Successive edits to an antibody Fv directed at acyl carrier protein

The target is a bacterial acyl carrier protein.

Target sequence: MADIETRVKEIIAEQLKVDDVANVTNEASFIDDLGADSLDTVQLIMELESEFDIEIPDEESTKIKTVQDAIDFIKANAK

Starting Fv, with each chain numbered sequentially: VH: EVQLVESGGGLVQPDGSLRLSCAVSGYPSILLRRVNWIRQAPGKGLEWVASVKNEKNISYNPSVKGRITISRDDSKNTFYLQMNSLRAEDTAVYYCARLNTGTRGDALDVWGQGTLVTVSS VL: DIQLTQSPSSLSASVGDRVTITCRASQSISVFGIDGLNWYQQKPGKAPKLLIYAVSNLYSGVPSRFSGSGSGTDFTLTISSLQPEDFATYYCQQRSETGTTFGQGTKVEIK

This is the structural model for those sequences.
Amino acid sequence: MADIETRVKEIIAEQLKVDDVANVTNEASFIDDLGADSLDTVQLIMELESEFDIEIPDEESTKIKTVQDAIDFIKANAK
Amino acid sequence: EVQLVESGGGLVQPDGSLRLSCAVSGYPSILLRRVNWIRQAPGKGLEWVASVKNEKNISYNPSVKGRITISRDDSKNTFYLQMNSLRAEDTAVYYCARLNTGTRGDALDVWGQGTLVTVSS
Amino acid sequence: DIQLTQSPSSLSASVGDRVTITCRASQSISVFGIDGLNWYQQKPGKAPKLLIYAVSNLYSGVPSRFSGSGSGTDFTLTISSLQPEDFATYYCQQRSETGTTFGQGTKVEIK
Repeated sequence: MADIETRVKEIIAEQLKVDDVANVTNEASFIDDLGADSLDTVQLIMELESEFDIEIPDEESTKIKTVQDAIDFIKANAK
Repeated sequence: EVQLVESGGGLVQPDGSLRLSCAVSGYPSILLRRVNWIRQAPGKGLEWVASVKNEKNISYNPSVKGRITISRDDSKNTFYLQMNSLRAEDTAVYYCARLNTGTRGDALDVWGQGTLVTVSS
Repeated sequence: DIQLTQSPSSLSASVGDRVTITCRASQSISVFGIDGLNWYQQKPGKAPKLLIYAVSNLYSGVPSRFSGSGSGTDFTLTISSLQPEDFATYYCQQRSETGTTFGQGTKVEIK
């Protein structure tokens, strides 16, 4: 993967169907800033697991609340 | 306190059109994440019709496919349901309801009082 | 499309009775260990009101005599001691990627 950050942001924009990709900033909260509901959040976690061939346990998934949280988790686990 | 008020119902002929409105008060509509329309035919149960979050995130009950359009206009604090090619089976009370995305799941926590649509036979 | 089937469709009960209503989904509604099964109460001529969300969580202002339980495909709403204001129709509801569906309703009437 050329850049984990770029790829994670692409997935987030696609899965949450954001209006403006520029709004997918590192600090953005999935719920508060990007408008995700509970179903959106679950589907996003599933897509991240598939894309990066990783496992995100339920207890870890609840800690992934921002774009940066997702990037950090993927970087730590996708090696 | 957030309130939802539906309007635009009435008597309409078959194959006619009608636009329902869901006015939001007590809360900026832009802060409502997802609004749903639910309908209830006389003496029957609840049926989900459509939901909208934004222009890219809209869903419809297959039973109304191609005849109904949901939208929102936050500059007017209002959600809309445009209904075309109306049929007798569309006769119902139409409710708008907020989907609350709280910490443990999504539920319809605020409902309007409903607006009656009657499609004459 | 996930169908929700409630049992019974109607029941007659007296004030003080324990009432149990079941809701069965045509397939599991569990997503990452969370079941998005909600319960609503509706009185004639009124909009539905949320009672319970995510299987077992009481919505604000709902009396503690209401409780929910279940997982996967099988869910129950229990009213531990029926009160006069509880005579109403009750609906279960789920939301999945295929859409939102309601059970057909259970009417609770005075015996």

Nothing here is measured in a laboratory, and every structure and effect is a computed prediction.

Round 1 tests H:D106R in CDR-H3 (H: and L: mark the binder's heavy and light chains, and unprefixed residues are the target's). The starting Fv cannot be placed reliably on the target, so H:D106 has no assignable contacts. If H:D106R is introduced, the predicted verdict for binding is impairment. The variant's placement is equally unreliable, leaving the loss unexplained, and the start remains the working design.

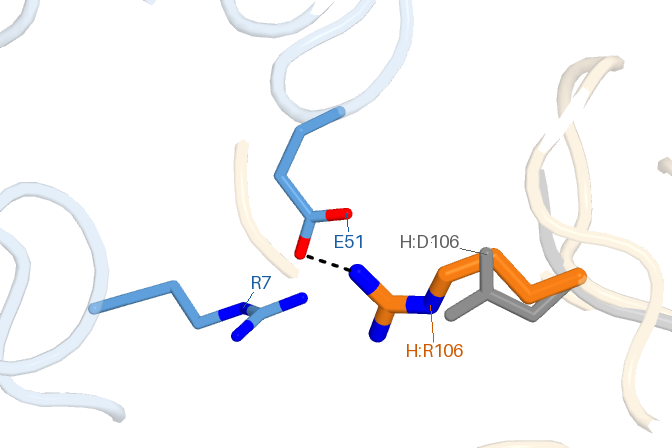
H:D106R with target R7 and E51, the old binder overlaid on the new pose (old side chain gray, new one orange, target residues blue). In every panel, a dashed line is a polar contact in that particular model; only those that persist from model to model count as bonds in the text.

Round 2 makes L:R95K in CDR-L3, where the arginine's partners are likewise unknown. The variant's affinity is estimated to be lower than that of the working design. No dependable pose emerges, but since lysine keeps the charge, arginine's reach or hydrogen bonding may matter.

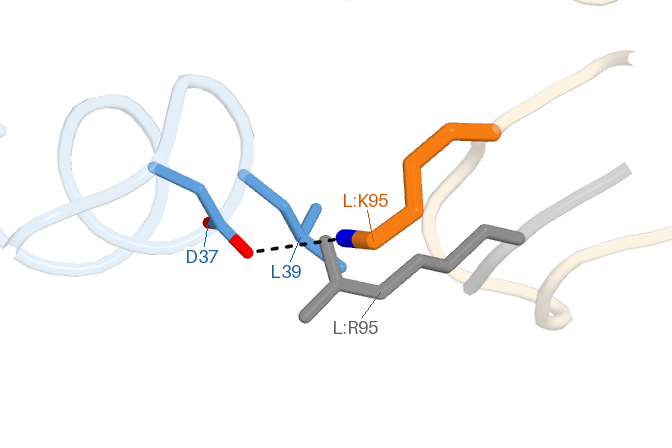
L:R95K with target D37 and L39.

Round 3 replaces the same arginine with an aromatic residue, L:R95Y. Predicted affinity for the target worsens. The complex is still too uncertain to supply a reason, and L:R95 stays.

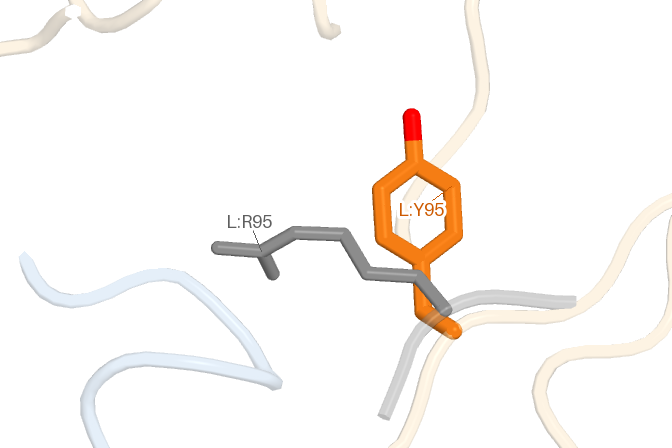
L:R95Y, the old binder overlaid on the new pose, with no target residue near enough to draw.

Round 4 introduces L:G36F in CDR-L1, at a glycine with no assignable contacts. The edit makes predicted binding stronger. A credible pose appears, with L:F36 lying against S38, L39 and V42 on a target helix. The ring probably anchors the Fv by covering nonpolar surface that glycine cannot reach. L:G36F enters the working design.

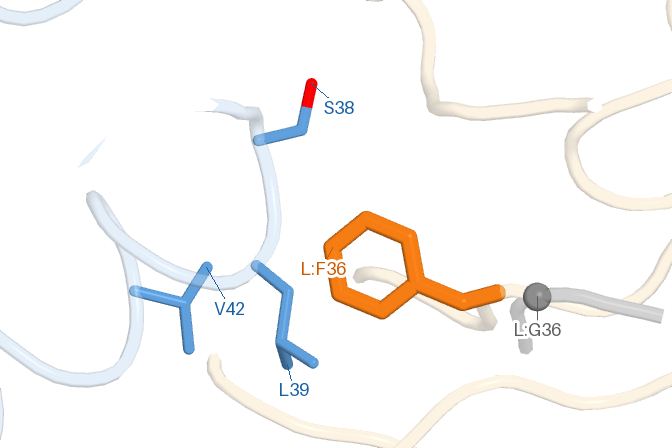
L:G36F with target S38, L39 and V42.

Round 5 tries H:K56R in CDR-H2, where the lysine rests against K17 in a target loop. With this edit, the expected verdict for binding is no change. Arginine rests on K17 too, so one long cation apparently serves as well as another. The edit is not retained.

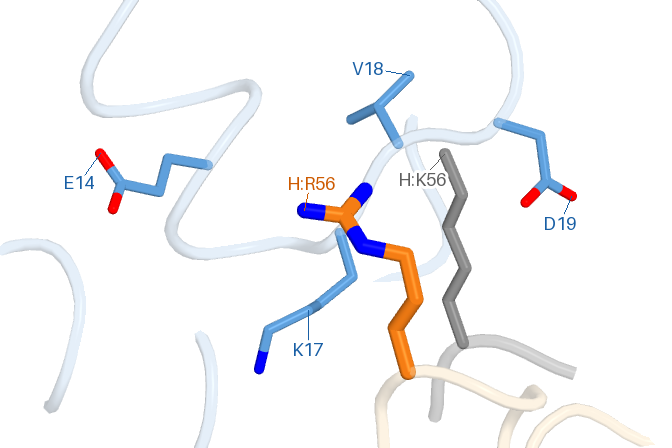
H:K56R with target E14, K17, V18 and D19.

Round 6 examines L:E97Q in CDR-L3, whose glutamate only grazes L39 and Q43. The variant's affinity is estimated to be close to that of the working design. Glutamine sits against Q43 and M46, but neither this closer contact nor the loss of charge appears to add much. L:E97 stays.

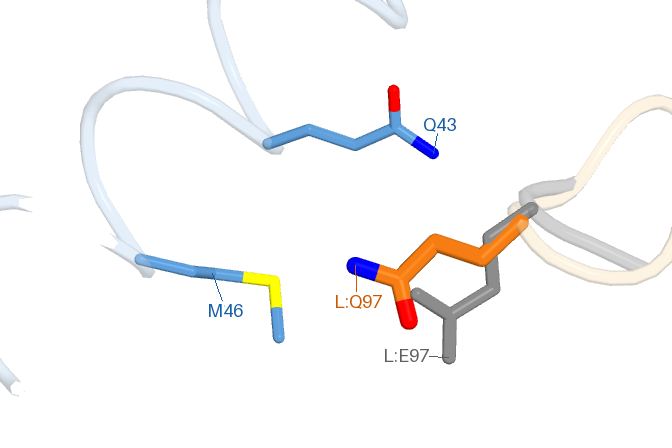
L:E97Q with target Q43 and M46.

Round 7 returns to the lysine lying against K17, with H:K56Y. Computed affinity is maintained. Tyrosine leans on D19 instead, suggesting that this position needs neither a positive charge nor one particular partner. The working design is unchanged.

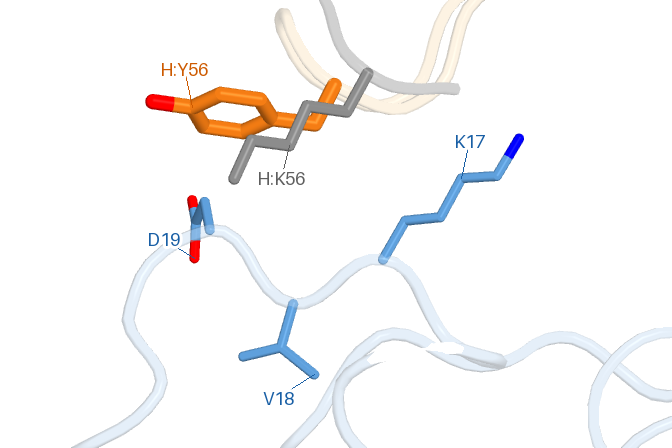
H:K56Y with target K17, V18 and D19.

Round 8 tests L:E97Y, replacing the glutamate that brushes L39 and Q43. The edit makes predicted binding weaker. Tyrosine meets L39, Q43 and M46, while H:R33 gains contact with G35 and H:N54 with D19. However, L:F36 loses V42, so accommodating the tyrosine may shift the Fv at the expense of a more valuable contact. The edit is dropped.

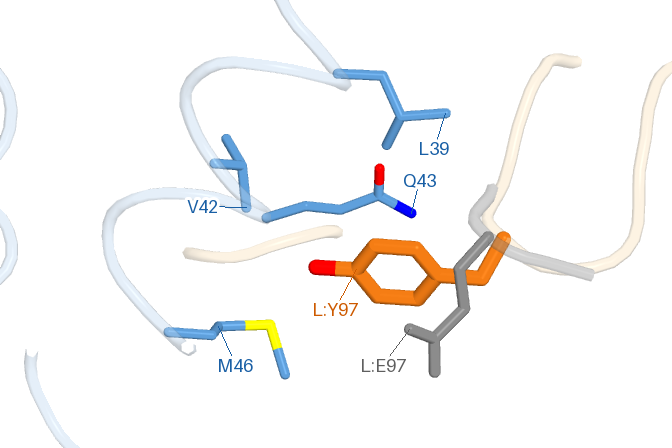
L:E97Y with target L39, V42, Q43 and M46.

Round 9 makes L:F32K in CDR-L1, where the phenylalanine touches V42, I45, M46, E49 and S61. If L:F32K is introduced, the modelled verdict for binding is improvement. Lysine keeps contact with V42 and M46, forms salt bridges with E49 and D58, and hydrogen-bonds to the backbone of I56. It probably suits this mixed surface because its aliphatic stem covers the nonpolar part while its amine reaches the acidic rim. The edit is carried forward.

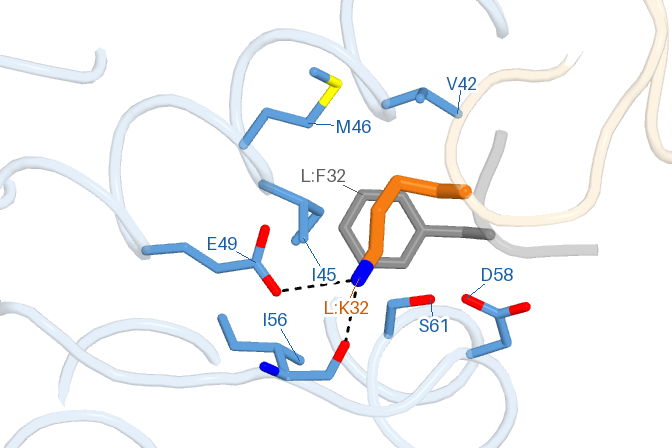
L:F32K with target V42, I45, M46, E49, I56, D58 and S61.

Round 10 tries H:D106S. In the current pose, the aspartate lies against D37 and S38, close to the like charge of D37, and hydrogen-bonds to the S38 side chain and the backbone of S38 and L39. The variant's affinity is estimated to be far lower than that of the working design. The Fv can no longer be placed reliably. A carboxylate is well suited to the exposed backbone amides at the start of a helix, and that fit evidently outweighs repulsion from D37. Neither serine nor the earlier arginine can reproduce it, and H:D106 stays.

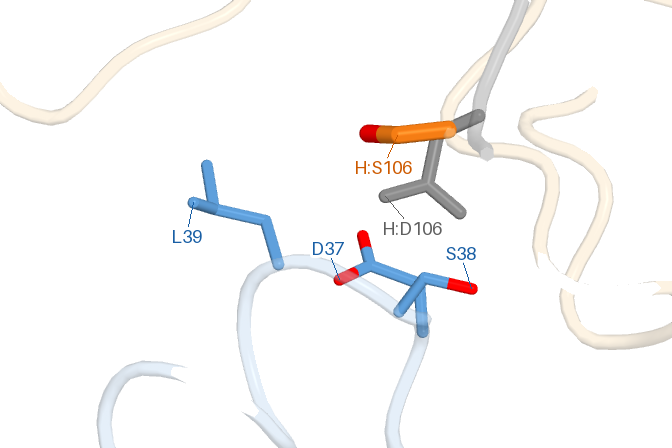
H:D106S with target D37, S38 and L39.

Round 11 introduces H:N57D in CDR-H2, where the asparagine contacts K17. Predicted affinity improves. Aspartate keeps that contact, although it lies near the like-charged D40, and H:R34 gains a salt bridge with D40. The benefit may therefore be indirect, through repositioning of H:R34, perhaps helped by general attraction to K17. H:N57D joins the working design.

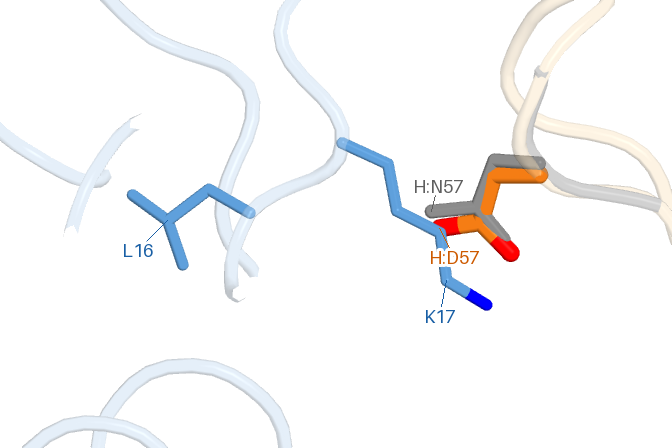
H:N57D with target L16 and K17.

Round 12 repeats H:K56R in this new setting, where the lysine touches D19 and hydrogen-bonds to the backbone of V18 and D19. The edit makes predicted binding no different. Arginine keeps the V18 bond and exchanges the D19 contacts for one with K17, again suggesting that this loop accepts several arrangements. H:K56 remains.

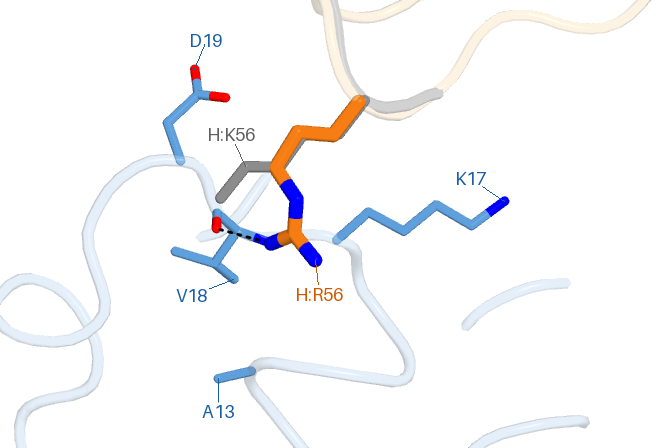
H:K56R with target A13, K17, V18 and D19.

Round 13 examines L:E97F, at the glutamate that still only skims L39 and Q43. With this edit, the computed verdict for binding is no change. Phenylalanine meets L39, Q43 and M46, as tyrosine did, and H:K53 loses its packing against G35. Here L:F36 keeps V42, which may explain why the two rings differ, although they are tested in different backgrounds. The edit is not kept.

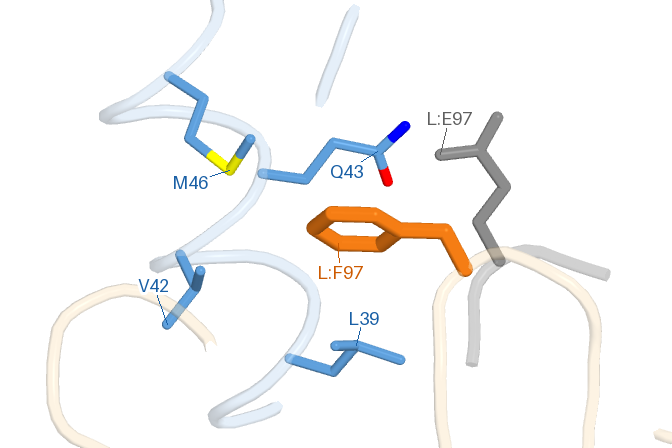
L:E97F with target L39, V42, Q43 and M46.

Round 14 makes H:L32I in CDR-H1, at a leucine with no persistent target contact. The variant's affinity is estimated to be close to that of the working design. Isoleucine also stays clear of the target, which probably explains the result, and H:K53 again loses its packing against G35 at no evident cost. H:L32 stays.

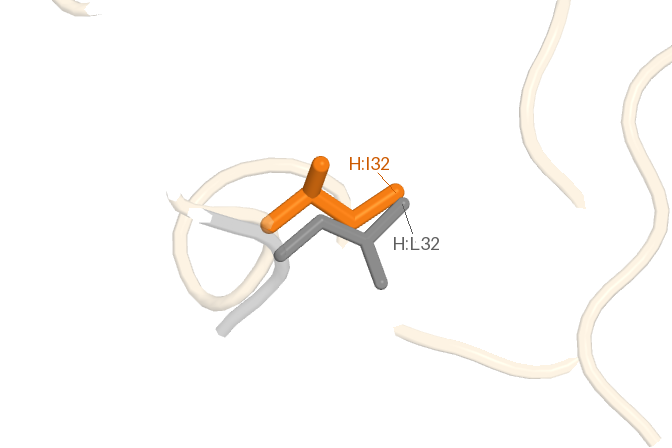
H:L32I, with no target residue near enough to draw.

Round 15 tests L:F36T, replacing the ring that covers S38, L39 and V42. Predicted affinity worsens. Threonine makes no lasting contact, H:D106 loses its hydrogen bond to the L39 backbone, and H:K53 comes away from G35. Like glycine, threonine seems too small to cover this patch, and the ring may also help hold H:D106 in register. L:F36 stays.

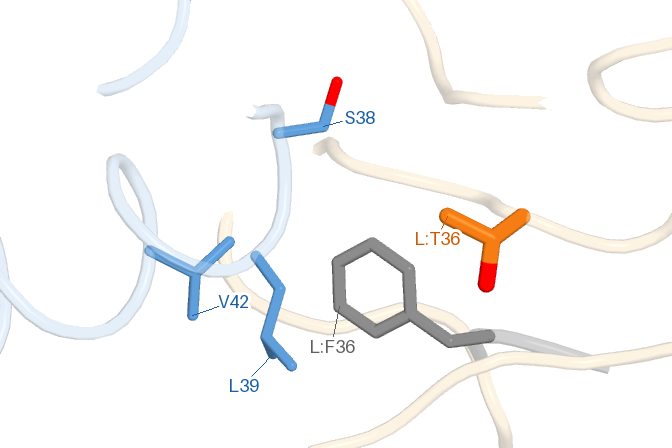
L:F36T with target S38, L39 and V42.

The best design overall carries H:N57D/L:F32K/L:G36F. It is predicted to bind far better than the start, and its modelled interface is moderately confident.

Final Fv: VH: EVQLVESGGGLVQPDGSLRLSCAVSGYPSILLRRVNWIRQAPGKGLEWVASVKNEKDISYNPSVKGRITISRDDSKNTFYLQMNSLRAEDTAVYYCARLNTGTRGDALDVWGQGTLVTVSS VL: DIQLTQSPSSLSASVGDRVTITCRASQSISVKGIDFLNWYQQKPGKAPKLLIYAVSNLYSGVPSRFSGSGSGTDFTLTISSLQPEDFATYYCQQRSETGTTFGQGTKVEIK

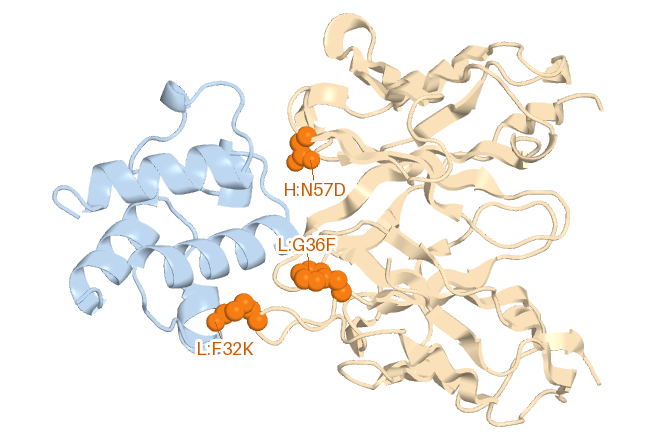
The whole final complex, with the target pale blue, the binder pale orange and side chains that differ from the start as orange spheres.

Against this target, the predictions favor a binder centered on the stretch from D37 to M46. They call for an aspartate at H:106 to hydrogen-bond with S38 and L39, a large nonpolar ring at L:36 to cover L39 and V42, and a long cation at L:32 to cross V42 and M46 toward E49 and D58. They also favor aspartate at H:57, beside K17. In the final model, L:R95 and H:R34 pair with D37, and H:R34 and H:K53 with D40, although of these binder residues only L:R95 is tested, and only before a reliable pose exists.

The predictions argue against serine or arginine at H:106, small residues at L:36, lysine or tyrosine at L:95, and tyrosine at L:97. The other substitutions tried at L:97, H:56 and H:32 bring no expected gain. Added contact is not enough by itself, and an acid need not be removed merely because it sits near one of the target's.